How can one protein surface complement a site where charged side chains, small hydroxyl groups and oily patches lie side by side? That is the problem facing a nanobody (VHH) directed at the DNA translocase FtsK from Pseudomonadota.

Target sequence: APGESSGEADPMYDQAVAIVLQHRKASISLVQRHLRIGYNRAARLLEQMEKSGLVGALAANEDLSRFIL

Starting nanobody: QVQLVESGGGLVQPGGSLRLSCAASGFILSDYEVNWYRQVPGQGLEWVTSISDDGNIYYADSVKGRFTVSRDNPKSTVSLQMNSLKPEDTGVYYCMAENTTYYYDAHWGQGTQVTVSS

Co-folded model of the target and the binder:
């Protein structure tokens, strides 16, 4: 829609989510080594995951199917 | 309180070796993934190696075959053996322990300087 925020998710976000879910670890270094990206970018991707509730759901051993789209 | 302290840095000639140590206090290291990063002057942090809580080990291509990481959970230490050092290995080396449950609440050491110079 017109006027949507210019703060779109990083284009690698879905890939980072897939890595975290595959390994069941919300680790900056895991994301870095799999995506071959810098520390700051990986940290921001995990921050997005934390805000989406993924990190909390992993810690609580919840059903993660809502994050697999 | 949680604390990480690196040691073992110094000045070596190319081809030399150093052994870095990262000592943890205030937490049970076995629950944490431990990472080594280095900062080269004028560049950002470069991931060097990781040793997971499960004991899996990963190396950056630039150090594979020359560096060996290990952990000693009873002593709450992680060590980085660096062999065949090159000038491009010069930098400040940091250990970092990641909590894999909730947090970007990584605990960082203060860093130890490694200088490889002829």
């Amino acid at each position: 829609a017109p006027g949507e925020s210019s703060g779109e998710a990083d284009p690698m976000y879905d890939q980072a989510v897939a890595i975290v879910l595959q390994h069941r670890k919300a680790s900056i270094s895991l994301v870095q080594r799999h995506l071959r990206i810098g520390y700051n970018r990986a940290a921001r991707l995990l921050e997005q995951m934390e805000k989406s509730g993924l990190v909390g759901a992993l810690a609580a051993n919840e059903d993660l199917s809502r994050f697999i789209l | 309180q949680v604390q990480l302290v690196e040691s073992g840095g110094g000045l070596v000639q190319p081809g030399g070796s150093l052994r870095l140590s990262c000592a943890a206090s205030g937490f049970i290291l076995s629950d944490y993934e431990v990472n080594w990063y280095r900062q080269v002057p004028g560049q950002g942090l470069e991931w060097v190696t990781s040793i997971s809580d499960d004991g899996n080990i990963y190396y950056a291509d630039s150090v594979k075959g020359r560096f060996t990481v290990s952990r000693d959970n009873p002593k709450s230490t992680v060590s980085l053996q660096m062999n065949s050092l090159k000038p491009e290995d010069t930098g400040v080396y940091y250990c970092m322990a990641e909590n894999t449950t909730y947090y970007y609440d990584a605990h960082w050491g203060q860093g130890t300087q490694v200088t490889v110079s002829s």

All structures and binding effects here come from calculation, not experiment. Numbering is sequential along each chain rather than by an antibody scheme. Mutations are always in the binder and are made on the template, the best design so far.

## Variant 1

Problem: What does p.Ser50Asn in CDR2 do?

Solution: Predicted binding is essentially unchanged, and the template stays. Ser50 hydrogen-bonds to target Arg33, whereas Asn50 only grazes target Ser29 and Arg33. Binder Glu33 switches its salt bridge from target Arg33 to Lys25, which may compensate.

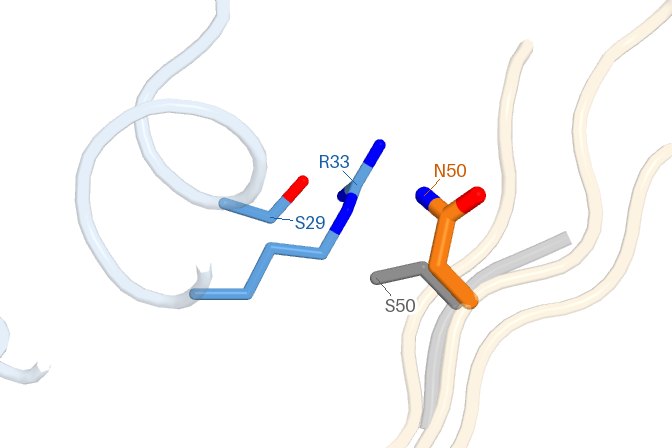
p.Ser50Asn, with the old side chain gray, the new one orange, and target Ser29 and Arg33 blue. In every panel, a dashed line is a polar contact in that particular model; the text counts only contacts that most of the models share.

## Variant 2

Problem: How does p.Ser52Lys in CDR2 fare?

Solution: It ranks lower and is dropped. Ser52 lightly touches target Lys25, and the mutant has no reliable pose. Repulsion between the two lysines is a possible cause.

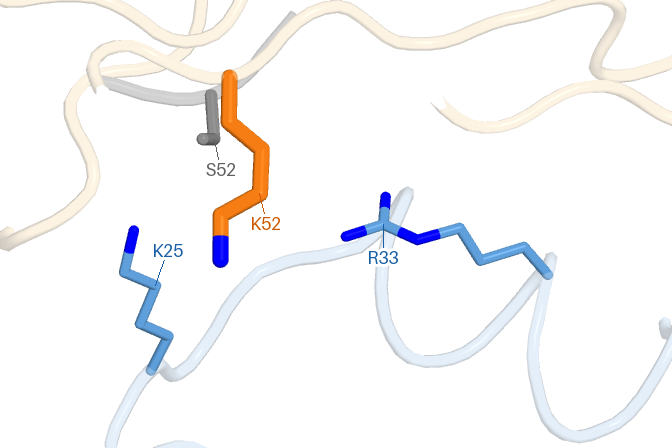
p.Ser52Lys with target Lys25 and Arg33.

## Variant 3

Problem: What follows from p.Tyr104Lys in CDR3?

Solution: This variant ranks higher and becomes the template. Packing against target Leu46 gives way to a salt bridge with Glu50, suggesting that a positive charge suits this spot. Binder Thr100 also gains packing on target Lys25 and a backbone hydrogen bond with Ala26, while binder Tyr102 hydrogen-bonds to target Glu50.

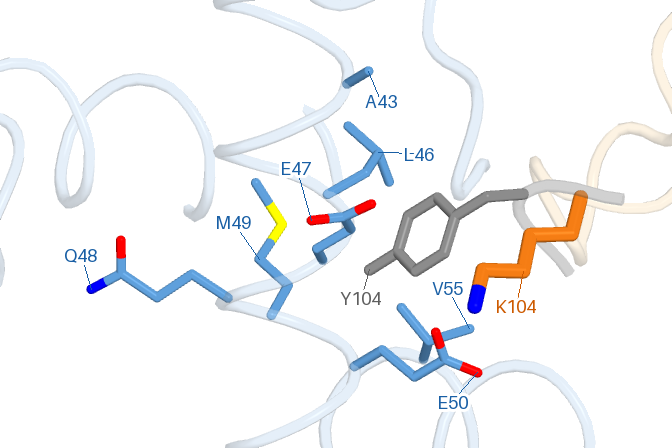
p.Tyr104Lys with target Leu46, Glu47 and Glu50.

## Variant 4

Problem: What happens when CDR2 receives p.Ser50Gly, p.Asp54Gln and p.Tyr58Trp?

Solution: The calculation disfavors the set. Gly50 loses the hydrogen bond to target Arg33, and Gln54 loses a faint contact with target Lys25. Trp58 lies against that arginine as tyrosine does, so the larger ring finds no new partner.

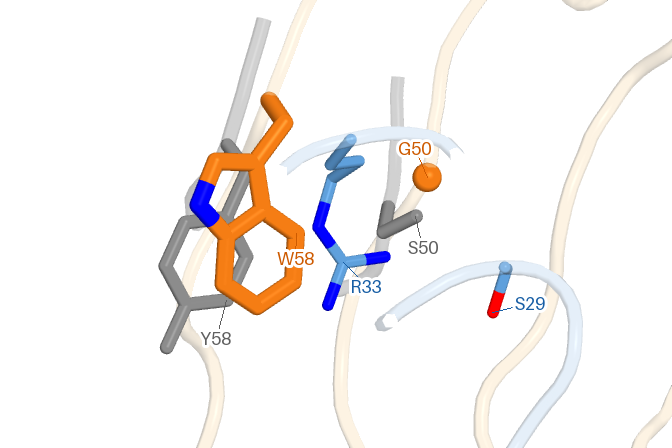
p.Tyr58Trp and p.Ser50Gly with target Ser29 and Arg33.

## Variant 5

Problem: How does p.Asp31Arg in CDR1 combine with p.Tyr103Phe and p.Ala106Trp in CDR3?

Solution: Predicted binding is greatly improved, and all three enter the template. Phe103 gives up tyrosine's hydrogen bonds to target Ala26 and Glu50, keeps its packing on Ile28, Leu46, Glu47 and Glu50, and adds Val55. Trp106 reaches target Ile28, which alanine does not. Position 31 has no steady contact before or after.

Nearby, binder Thr100 and Thr101 gain packing on target Ser27 and Ala59 respectively, while binder Tyr102 lets go of target Glu50 and Val55. Fuller burial of nonpolar surface plausibly explains the gain, but no single mutation can be credited.

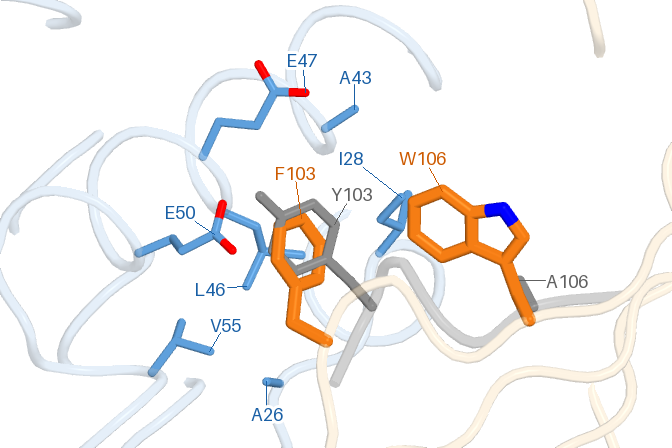
p.Tyr103Phe and p.Ala106Trp with target Ile28, Leu46, Glu50 and Val55.

## Variant 6

Problem: Where do p.Ser50Thr, p.Tyr58Asp and p.Phe103Val place the design?

Solution: It ranks far lower. In CDR2, Thr50 hydrogen-bonds to target Arg33 and Asp58 adds a salt bridge to it. In CDR3, however, Val103 retains only target Leu46 and Val55. The lost packing may outweigh the polar gains.

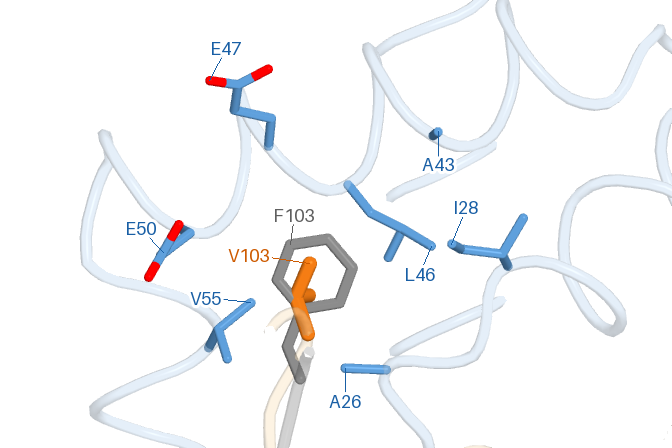
p.Phe103Val with target Ile28, Leu46 and Val55.

## Variant 7

Problem: What is the effect of p.Phe103Met alone?

Solution: Predicted binding is sharply reduced. Methionine touches target Ala26, Leu46, Glu50 and Val55 but misses Ile28 and Glu47. Hydrophobicity alone seems insufficient, perhaps because a flexible chain cannot cover the patch as a flat ring does.

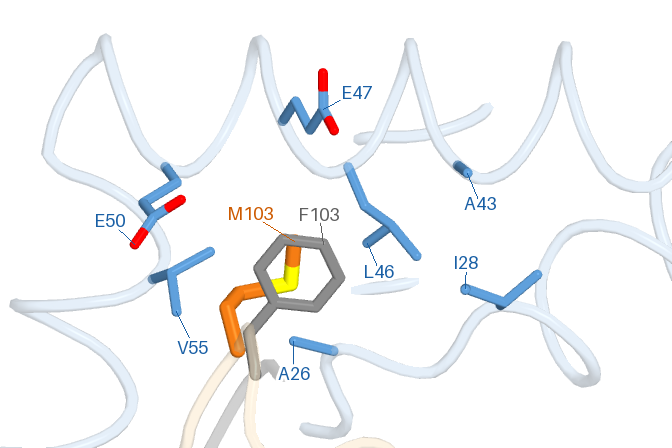
p.Phe103Met with target Ala26, Ile28, Leu46 and Glu47.

## Variant 8

Problem: What comes of p.Glu33Trp and p.Asn35Tyr in CDR1 with p.Thr101Tyr in CDR3?

Solution: The combination is strongly disfavored by the calculation. In the template, Glu33 and Asn35 hydrogen-bond to target Ser29, Glu33 pairs with target Arg33, and Thr101 rests on target Ala59. The variant cannot be placed confidently, so crowding by the rings is only a hypothesis.

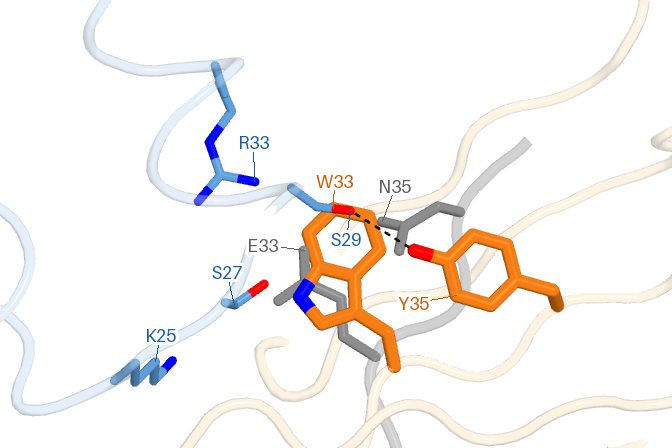
p.Glu33Trp and p.Asn35Tyr with target Ser29 and Arg33.

## Variant 9

Problem: How does the design respond to p.Thr100Ser, p.Lys104Tyr and p.Trp106Gly in CDR3?

Solution: It ranks much lower. Ser100 merely brushes the target, without threonine's packing or backbone hydrogen bond. Tyr104 cannot form the salt bridge to target Glu50, and Gly106 no longer reaches target Ile28. Any of these losses could contribute.

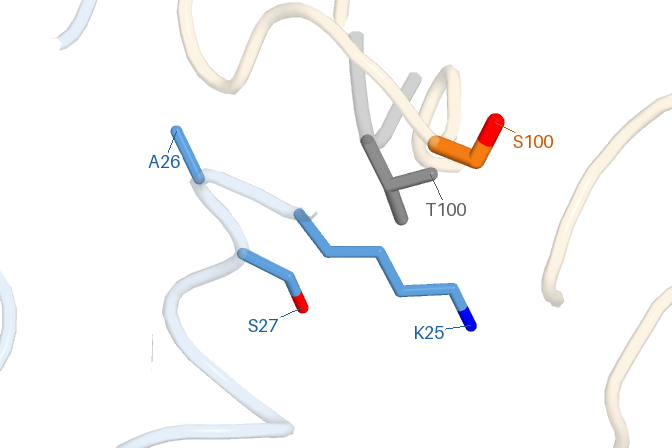
p.Thr100Ser with target Lys25, Ala26 and Ser27.

## Variant 10

Problem: What if p.Glu33Trp and p.Asn35Tyr are joined by p.Tyr58Glu in CDR2?

Solution: Predicted binding is greatly reduced. Glu58 could in principle pair with target Arg33, against which Tyr58 packs, but no trustworthy pose emerges. The CDR1 mutations shared with variant 8 are the natural suspects.

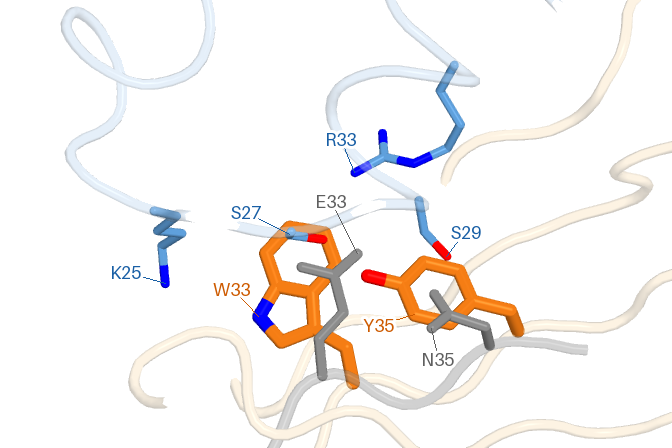
p.Glu33Trp and p.Asn35Tyr with target Lys25, Ser27, Ser29 and Arg33.

## Variant 11

Problem: How do p.Asp54Asn and p.Tyr58Phe in CDR2 fare with p.Glu98Val in CDR3?

Solution: The calculation strongly disfavors them and yields no dependable pose. In the template, Asp54 has no steady contact, Tyr58 meets target Arg33, and Glu98 hydrogen-bonds to target Ser27, Ser29 and the Ile28 backbone. A valine side chain cannot accept those bonds, a likely but unisolated cause.

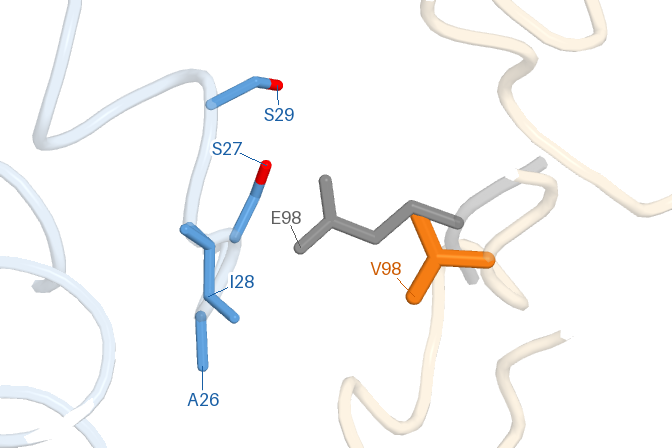
p.Glu98Val with target Ser27, Ile28 and Ser29.

## Variant 12

Problem: What does p.Phe103Asn do?

Solution: The variant ranks far lower. Small, polar Asn103 keeps none of the ring's contacts. Binder Tyr102 shifts from target Ala59 onto Ala26, Leu46 and Val55, apparently without making up the loss.

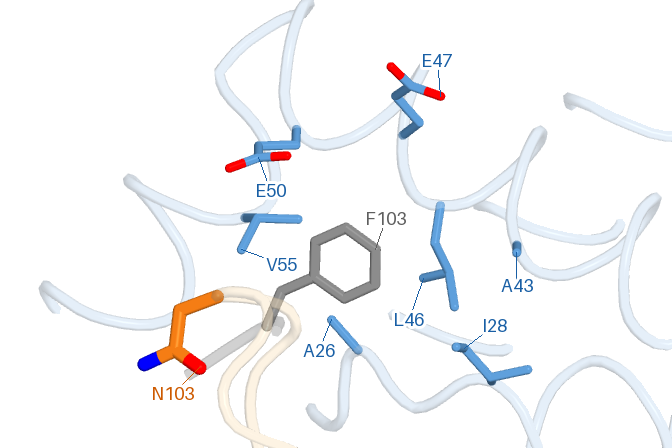
p.Phe103Asn with target Ala26, Ile28, Leu46 and Val55.

## Variant 13

Problem: What results from p.Asp54Phe, p.Glu98Ala and p.Thr101Phe?

Solution: Predicted binding is reduced. Ala98 abandons the hydrogen bonds to target Ser27, Ile28 and Ser29, and binder Glu33 loses its salt bridge. The new rings seem to offer little in return: Phe54 finds no steady partner, and Phe101 only skims target Arg24, Val55 and Ala59.

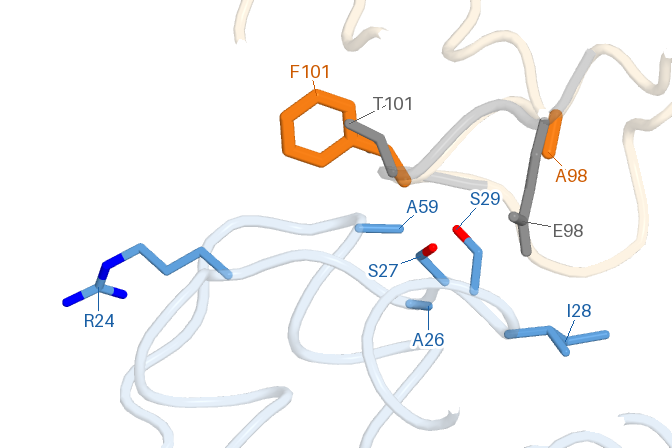
p.Glu98Ala and p.Thr101Phe with target Arg24, Ser27, Ser29 and Ala59.

## Variant 14

Problem: How does p.Asn56Thr in CDR2 fare with p.Phe103Tyr and p.Lys104Tyr?

Solution: This set ranks much lower. Position 56 has no steady contact either way. Tyr103 lacks the contact with target Ile28, and Tyr104 replaces the salt bridge to target Glu50 with packing. Their effects cannot be separated.

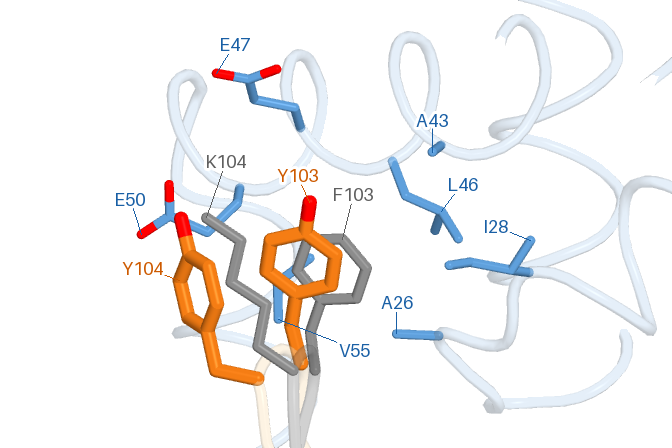
p.Phe103Tyr and p.Lys104Tyr with target Ile28, Leu46 and Glu50.

## Variant 15

Problem: What does p.Asn35Tyr do by itself?

Solution: It is heavily disfavored by the calculation. Asn35 hydrogen-bonds to target Ser29, and a ring may not fit there, though the mutant's pose is too uncertain to tell. This mutation alone could account for variants 8 and 10.

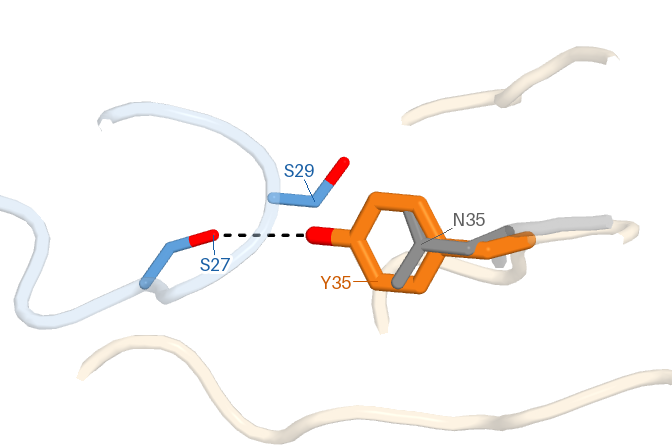
p.Asn35Tyr with target Ser27 and Ser29.

## Variant 16

Problem: What is the effect of p.Glu33Thr in CDR1?

Solution: The ranking is about level, and the template stays. Thr33 loses the salt bridge to target Arg33 and the hydrogen bond to Ser29. A new salt bridge between binder Asp54 and target Lys25 may offset this.

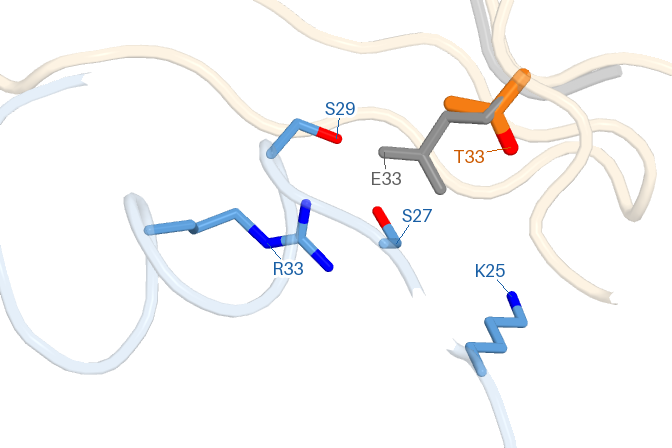
p.Glu33Thr with target Lys25, Ser29 and Arg33.

## Variant 17

Problem: How does p.Tyr58Leu in CDR2 compare with the template?

Solution: It ranks lower. Both side chains pack against target Arg33, so the contacts do not explain the difference. An aromatic face may suit arginine's flat, charged group better, although variant 4 cautions against assuming that any ring will do.

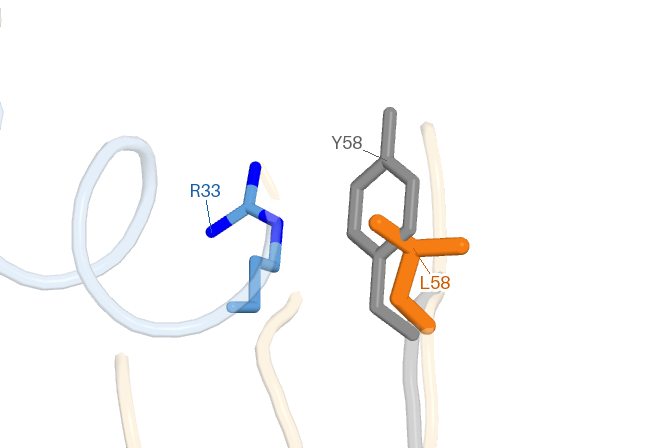
p.Tyr58Leu with target Arg33.

## The resulting design

The best design is variant 5, carrying p.Asp31Arg, p.Tyr103Phe, p.Tyr104Lys and p.Ala106Trp. It ranks far above the start, and its interface is predicted with moderate confidence.

Final sequence: QVQLVESGGGLVQPGGSLRLSCAASGFILSRYEVNWYRQVPGQGLEWVTSISDDGNIYYADSVKGRFTVSRDNPKSTVSLQMNSLKPEDTGVYYCMAENTTYFKDWHWGQGTQVTVSS

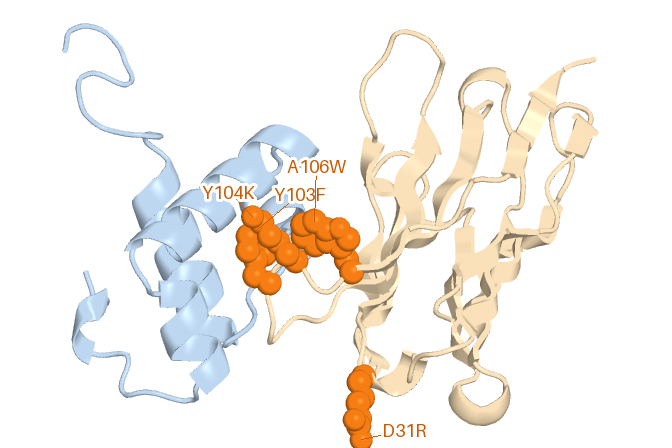
The final complex, with the target pale blue, the binder pale orange, and side chains that differ from the start as orange spheres.

The predictions favor phenylalanine at binder position 103, covering target Ile28, Leu46 and Val55. Beside it they favor Lys104, paired with target Glu50, and probably Trp106 against target Ile28, although that residue is never tested alone.

On the polar side, they favor keeping binder Glu98 and compact Asn35 as hydrogen-bond partners around target Ser29, and Tyr58 against target Arg33. The untested framework residues Tyr37, Leu45 and Trp108 pack against target Tyr39, while binder Trp47 meets target Arg33. Binder positions 33 and 50 tolerate threonine and asparagine respectively.

The calculations argue against aliphatic or small polar residues at binder position 103, tyrosine at 35, lysine at 52, leucine at 58 and, on the evidence of combined mutations only, nonpolar replacements at 98.